Researcher: A methionine sits beside a proline in a loop of our target, a bacterial thiamine-binding protein domain-containing protein. How does the minibinder meet it?

Target sequence: MSKVGRVIAEIVVVPLGTNSPSVSSYVAEVERTLRKFNLKVRLTPMSTVLEGELDEVLNATKAAHNCLFEKGVSRVTTSLKIDERRDKELTMDGKVKAVEEKL

Starting binder: GEEETFSDEEVERARTRMAENNPGARPLGASLPMLRARLNLALQAPELFSEDVREAFRAAKNGDFEALLAQ

In silico complex, binder last:
């Protein structure tokens, strides 16, 4: 159908009920897990932004959600927001370029 | 170095500025411990971040949150 089917997604994986000062290690583990997939990955203060094919985003989300349980986490809440448009190409670089052109 | 972490006050300032600047943002999805973790990762594992995000974190460490809020 559409030749421009890439999505931009925003994911937050939150371990709950941990008594560890090493929340940073959980965030890093999630980030490294996401980077194993064929996606453009951008870690930000609020979330991780993913760009790529929808199926790959969903597979990466499942892996990221699951990876902390093996590190002793018993509860994980994951939020995923997906932005897709099919009338033109959507990229992280294209959003930055559009802002720069207004300068 | 000596700037290995964001202090509790710096983290709270960042959280407050983010909430004020973008009230539709997802503050419930980015708890204070998670925000602290990401801010500190930018200092401790900068290779996980793009250059523009790293510069935004550096500016935030100096009290200038404008670039960080634009992320």
């Amino acid at each position: 159908m559409s030749k421009v089917g890439r999505v931009i997604a925003e994911i937050v994986v939150v371990p709950l009920g941990t008594n560890s000062p090493s929340v940073s290690s959980y965030v890093a583990e999630v980030e490294r897990t996401l980077r194993k997939f064929n996606l453009k990955v951008r870690l930000t203060p609020m979330s991780t932004v993913l760009e790529g094919e929808l199926d790959e985003v969903l597979n990466a989300t499942k892996a990221a959600h699951n990876c902390l349980f093996e590190k002793g986490v018993s509860r994980v809440t994951t939020s995923l927001k997906i932005d897709e448009r099919r009338d033109k190409e959507l990229t992280m670089d294209g959003k930055v370029k559009a802002v720069e052109e207004k300068l | 170095g000596e700037e290995e972490t964001f202090s509790d006050e710096e983290v709270e300032r960042a959280r407050t500025r983010m909430a004020e600047n973008n009230p539709g943002a997802r503050p419930l999805g980015a708890s204070l411990p998670m925000l602290r973790a990401r801010l500190n990762l930018a200092l401790q594992a900068p290779e996980l971040f793009s250059e523009d995000v790293r510069e935004a974190f550096r500016a935030a460490k100096n009290g200038d949150f404008e670039a960080l809020l634009a992320q």

Modeller: That is target Met46, next to Pro45. Binder Met18 and Arg38 rest against both, while the binder's second helix also touches a target helix at Val23, Val27 and Ala28. All structures and effects of changes here are computed predictions, not measurements.

Researcher: I need predicted binding at least as good as the start. Does Asn40Asp/Val53Glu clear that bar?

Modeller: Yes, it surpasses it and becomes the incumbent. In the binder's third helix, Val53 only grazes target Arg42 and Leu43. Glu53 forms a salt bridge with target Arg35, lies against Arg42 and hydrogen-bonds to the Leu43 backbone, although binder Asp52 loses its salt bridge to target Arg42. Binder Asp40 makes no steady contact. An acid plausibly suits this basic patch, but neither change is isolated.

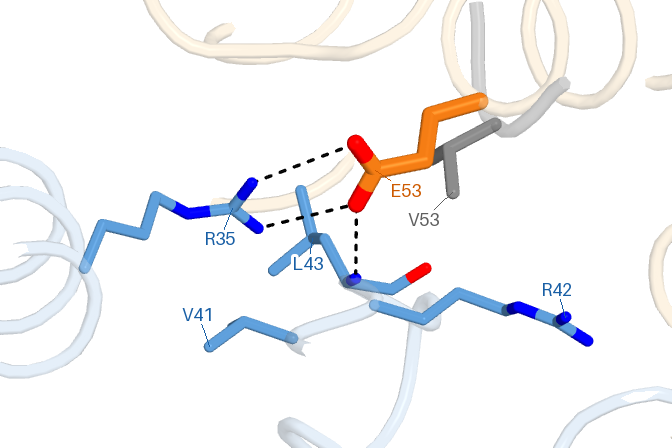
Val53Glu near target Arg35, Arg42 and Leu43, with the old binder overlaid on the new pose, the old side chain gray, the new orange and target residues blue. In every panel, a dashed line is a polar contact in that particular model; the description keeps to bonds found in a majority of the models.

Researcher: Is predicted binding increased, decreased or unchanged by Met34Tyr?

Modeller: Greatly decreased. In the binder's second helix, methionine touches target Pro15 and Val27, whereas tyrosine meets Val14 and Val27. Binder Phe57 also loses target Pro45. A flexible chain may fit this nonpolar spot better than a rigid ring.

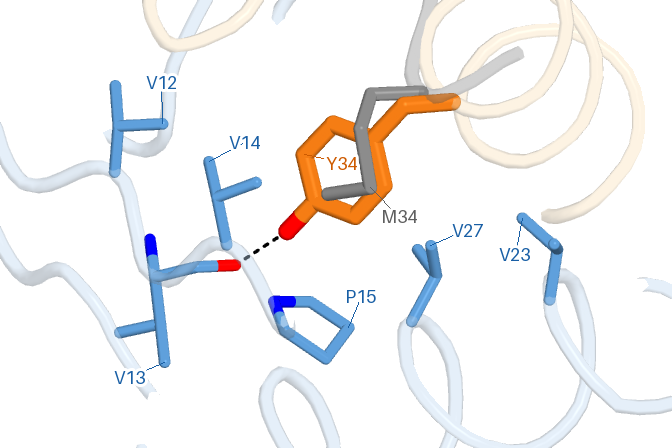
Met34Tyr beside target Val14, Pro15, Val23 and Val27.

Researcher: Does Glu53Arg sacrifice predicted binding strength?

Modeller: Yes, heavily. Arginine still touches target Arg42, but gives up the Arg35 salt bridge and the Leu43 backbone bond. It also brings a positive charge close to Arg42, so repulsion probably adds to the loss.

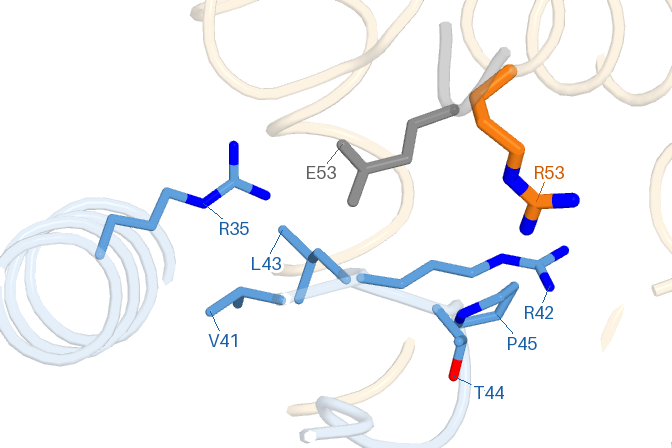
Glu53Arg beside target Arg35, Arg42 and Leu43.

Researcher: True or false: Ala30Tyr is expected to outperform the incumbent.

Modeller: True, and it is carried forward. Alanine in this binder loop reaches only target Met46. Tyrosine also covers Val12 and hydrogen-bonds to the Pro45 backbone, while binder Arg38 gains a salt bridge with target Glu31. The ring likely helps by covering nonpolar surface beyond alanine's reach.

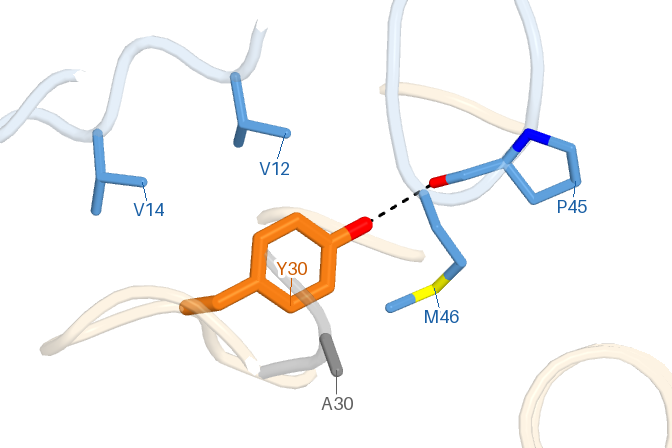
Ala30Tyr near target Val12, Pro45 and Met46, with the old binder overlaid on the new pose.

Researcher: Does Phe57Leu at least match the incumbent in the predictions?

Modeller: No, it falls far short. From the binder's third helix, Phe57 lies across target Leu43, Thr44 and Pro45. With leucine, the binder cannot be placed reliably. Leucine is also hydrophobic, so I infer that this stretch needs the ring's broad, flat face.

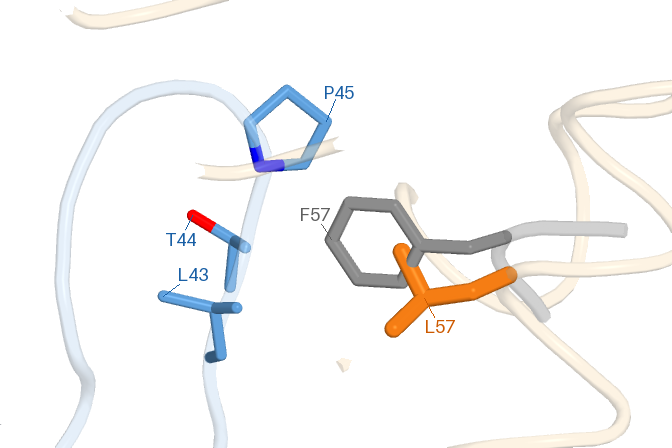
Phe57Leu beside target Leu43, Thr44 and Pro45.

Researcher: How would you classify the effect of Leu39Phe/Phe49Tyr/Phe57Leu on modelled binding?

Modeller: Sharply decreased. In the incumbent, Leu39 touches target Pro45, and Phe49 touches target Glu31, Arg35 and Leu43. The variant has no dependable arrangement to compare. Phe57Leu is very damaging alone, so the other two changes cannot be judged here.

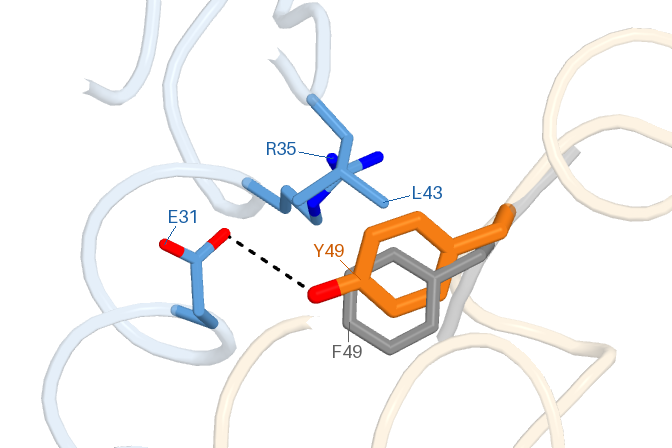
Phe49Tyr beside target Glu31, Arg35 and Leu43.

Researcher: Does Arg38Asn/Phe57Leu give up computed binding strength?

Modeller: Yes, a great deal. Besides pairing with target Glu31, Arg38 in the binder's second helix hydrogen-bonds to target Thr48 and the backbone of Thr44, Pro45 and Ser47. Asparagine seems too short for that network, but the variant's placement is uncertain, and Phe57Leu could explain the loss by itself.

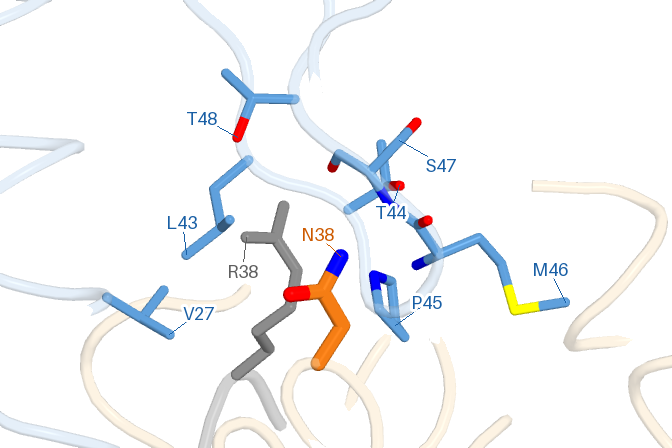
Arg38Asn beside target Thr44, Pro45, Ser47 and Thr48.

Researcher: True or false: Met18Ala/Leu28Asn/Glu53Met is predicted to beat the incumbent.

Modeller: False, it underperforms by a wide margin. In the binder's first helix, Ala18 keeps target Met46 but loses Pro45. Binder loop position 28 goes from grazing the target to no steady contact. Uncharged Met53 touches target Thr44 in place of glutamate's partners, and the binder shifts. The lost polar bonds probably matter, though the blame cannot be divided.

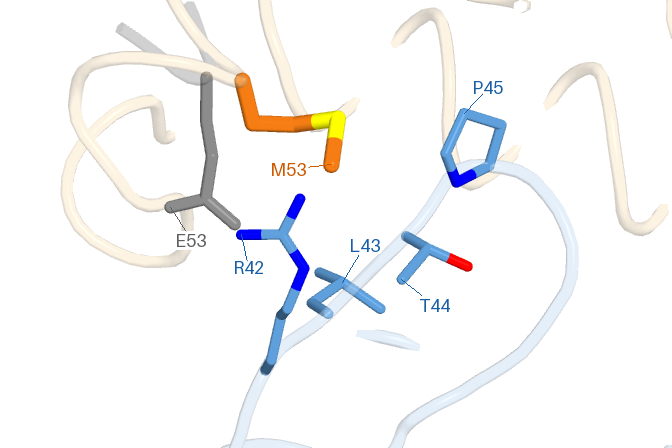
Glu53Met near target Arg42, Leu43 and Thr44, with the old binder overlaid on the new pose.

Researcher: Is Phe49Tyr alone expected to be at least as good as the incumbent?

Modeller: No, it is far worse. Phe49, in a binder loop, nestles against target Glu31, Arg35 and Leu43, and adding a hydroxyl leaves no trustworthy complex. There may be no room for that oxygen, or burying it may cost too much.

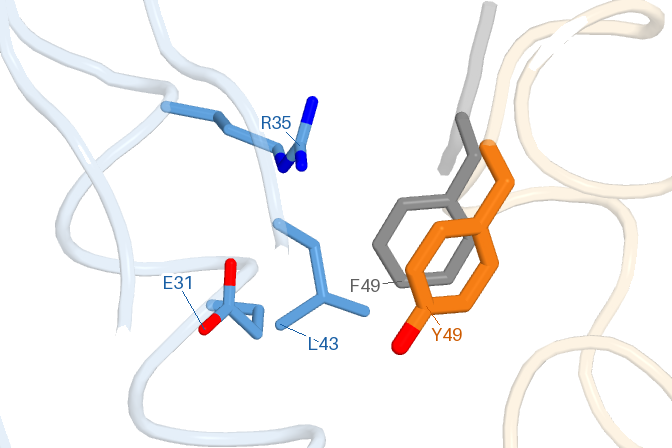
Phe49Tyr with target Glu31, Arg35 and Leu43.

Researcher: Does Tyr30Gln raise predicted binding, lower it or leave it unchanged?

Modeller: It lowers it. Glutamine keeps target Met46 but loses Val12 and the Pro45 backbone bond. Nearby, binder Arg26 and Pro27 lose contacts too. A flexible polar chain apparently supports this loop's packing less well than a ring.

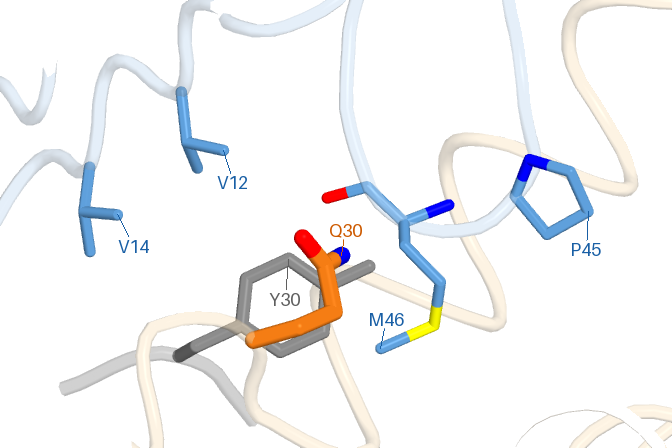
Tyr30Gln beside target Val12, Pro45 and Met46.

Researcher: Does Arg38His/Phe57Lys/Gln71Asp sacrifice modelled strength?

Modeller: Yes, severely, and no reliable placement emerges. Histidine probably cannot span arginine's hydrogen bonds, and lysine puts a charge where a ring covers target Leu43 and Pro45. The binder's terminal Gln71 only brushes target Arg42 in the incumbent. The individual costs are unresolved.

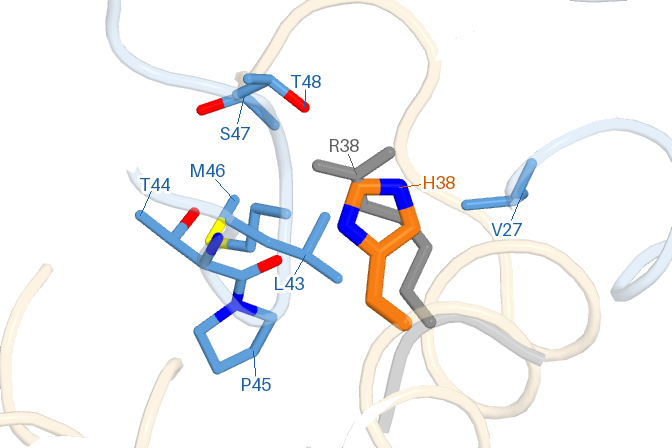
Arg38His beside target Thr44, Pro45, Ser47 and Thr48.

Researcher: True or false: Tyr30Ala/Arg38Gln/Phe49Tyr would outperform the incumbent in the predictions.

Modeller: False, it does far worse, with no convincing bound arrangement. It removes the ring over target Val12 and the charge that pairs with target Glu31. It also carries Phe49Tyr, very harmful alone, so glutamine's own effect is unknown.

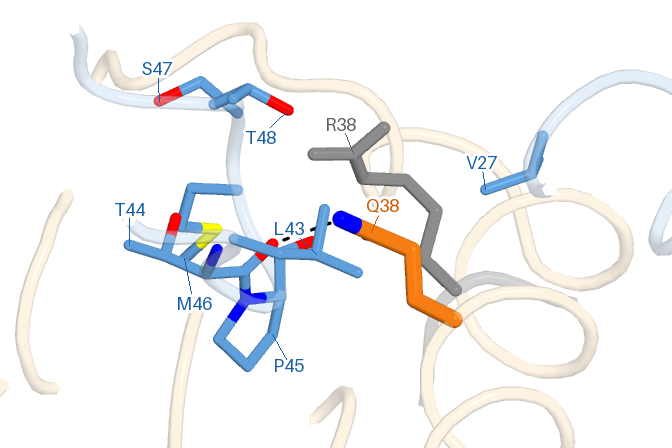
Arg38Gln beside target Val27, Pro45, Ser47 and Thr48.

Researcher: Does Arg26Trp/Tyr30Phe/Pro33Ser reach the incumbent's predicted level?

Modeller: Yes, it exceeds it, and all three changes are kept. In the binder loop, Trp26 touches target Met46 as arginine does, and Phe30 keeps target Val12 and Met46 without tyrosine's hydrogen bond, which therefore looks dispensable here. In the second helix, Ser33 skims target Ser20 and Val23, just like proline. Binder Pro27 gains target Met46, and binder Met34 gains target Pro15. A more hydrophobic surround for Met46 may help, but no single change can take the credit.

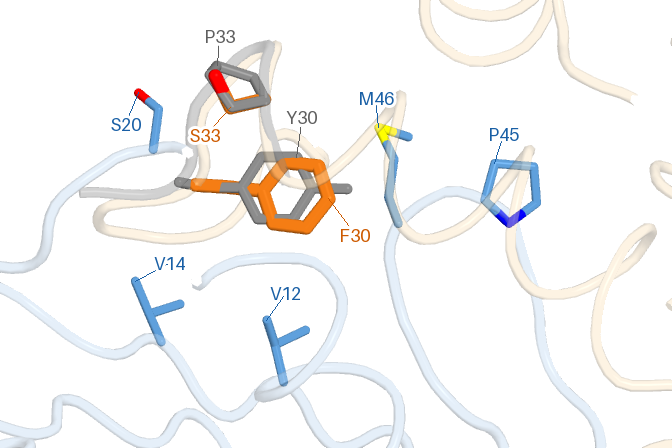
Tyr30Phe and Pro33Ser near target Val12, Ser20 and Met46.

Researcher: Classify the effect of Glu53Trp on computed binding.

Modeller: Much decreased, and the binder's position becomes uncertain. Tryptophan is bulky and cannot form glutamate's salt bridge with target Arg35. As with arginine, the likely lesson is that size is no substitute for negative charge here.

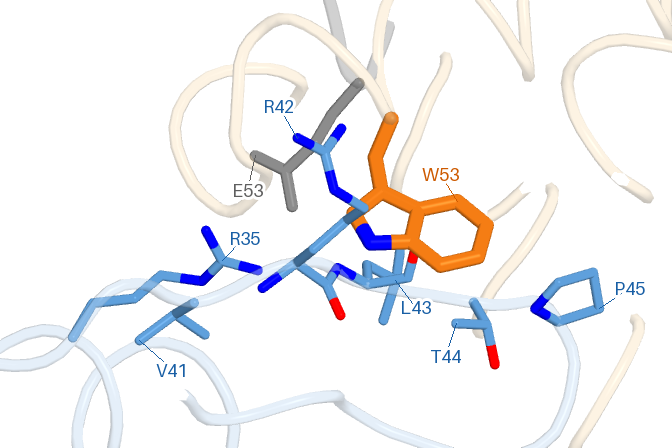
Glu53Trp near target Arg35, Arg42 and Leu43, with the variant overlaid on the earlier pose.

Researcher: Does Pro27Tyr/Phe57Leu cost any predicted strength?

Modeller: Yes, a large amount. Pro27 in the binder loop rests on target Val12 and Met46, while the variant yields no dependable contacts. Replacing proline could loosen the loop, but Phe57Leu prevents a separate verdict on tyrosine.

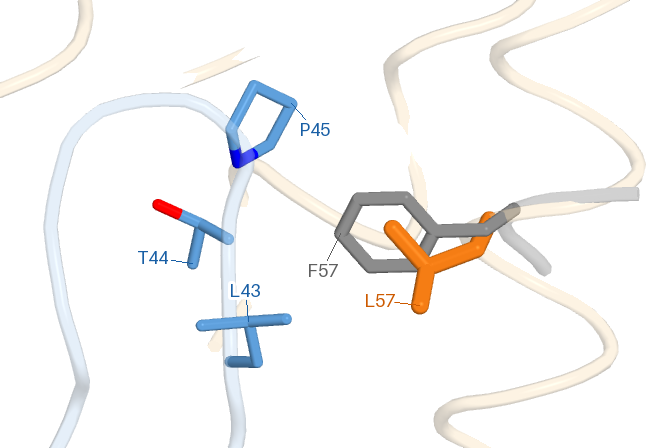
Phe57Leu near target Leu43, Thr44 and Pro45, with the variant overlaid on the earlier pose.

Researcher: True or false: Leu28Gln/Ala37Phe/Gln71Asp is expected to bind better than the incumbent.

Modeller: False, it is predicted to be much weaker and cannot be positioned with confidence. In the incumbent, Leu28 touches target Thr77, Gln71 touches target Arg42, and Ala37 in the second helix sits against target Val23 and Ser24. Phenylalanine might crowd that meeting of helices, though the other changes could also be responsible.

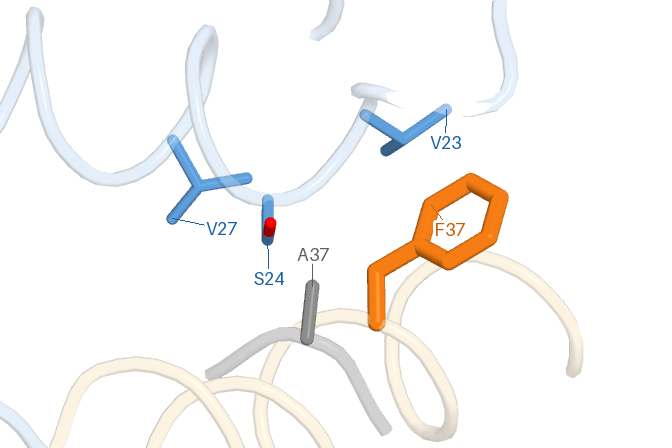
Ala37Phe beside target Val23, Ser24 and Val27.

Researcher: I need modelled binding no worse than the incumbent's. Does Leu41Ala qualify?

Modeller: Yes, it roughly matches it, and the incumbent stays. Leu41 in the binder's second helix touches target Val27 and Ala28. Alanine keeps Val27, while binder Leu48 picks up target Ala28, which may compensate for the shorter chain.

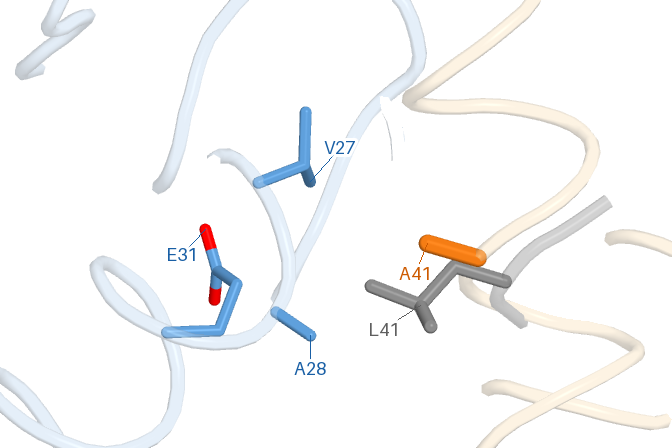
Leu41Ala beside target Val27, Ala28 and Glu31.

Researcher: With Phe57Trp, is predicted binding increased, decreased or unchanged?

Modeller: Decreased, though less than with leucine. Tryptophan covers the same target Leu43, Thr44 and Pro45. Binder Phe49 loses target Glu31, but other contacts appear, so the contacts do not clearly explain the drop. Perhaps the larger ring fits less comfortably.

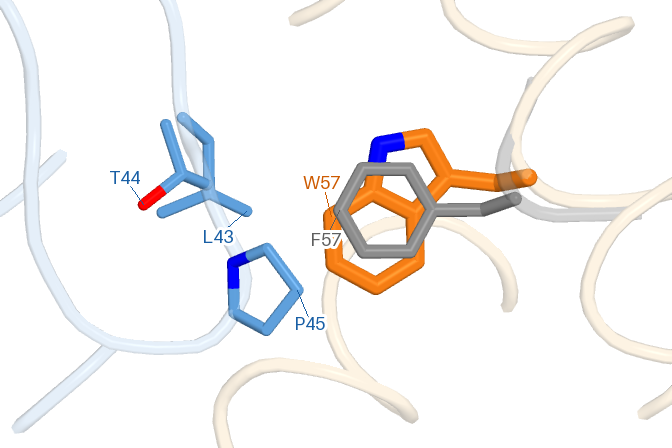
Phe57Trp near target Leu43, Thr44 and Pro45, with the old binder overlaid on the new pose.

Researcher: Which design ranks best overall?

Modeller: The one carrying Arg26Trp/Ala30Phe/Pro33Ser/Asn40Asp/Val53Glu. It is predicted to bind far better than the start, with a confidently modelled interface.

Its sequence is: GEEETFSDEEVERARTRMAENNPGAWPLGFSLSMLRARLDLALQAPELFSEDEREAFRAAKNGDFEALLAQ

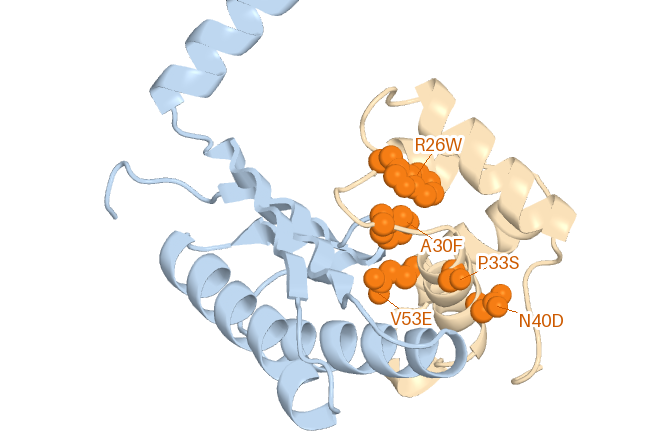
The whole final complex, with the target pale blue, the binder pale orange and side chains that differ from the start as orange spheres.

Researcher: What does this target want from a binder?

Modeller: The predictions favor hydrophobic cover around target Pro45 and Met46, supplied by binder Met18, Trp26, Pro27, Leu35, Leu39 and Leu68, with an aromatic ring at binder position 30 reaching target Val12. They favor glutamate at binder position 53, facing target Arg35 and Arg42, phenylalanine at binder positions 49 and 57, and methionine over tyrosine at 34.

Binder Arg38, with its hydrogen bonds to the target loop, and the small Ala37 look worth keeping, although neither is changed alone. Binder position 41 tolerates alanine. The predictions argue against arginine or tryptophan at 53, alanine or glutamine at 30, and even seemingly mild swaps of the phenylalanines: tyrosine at 49, and leucine or tryptophan at 57.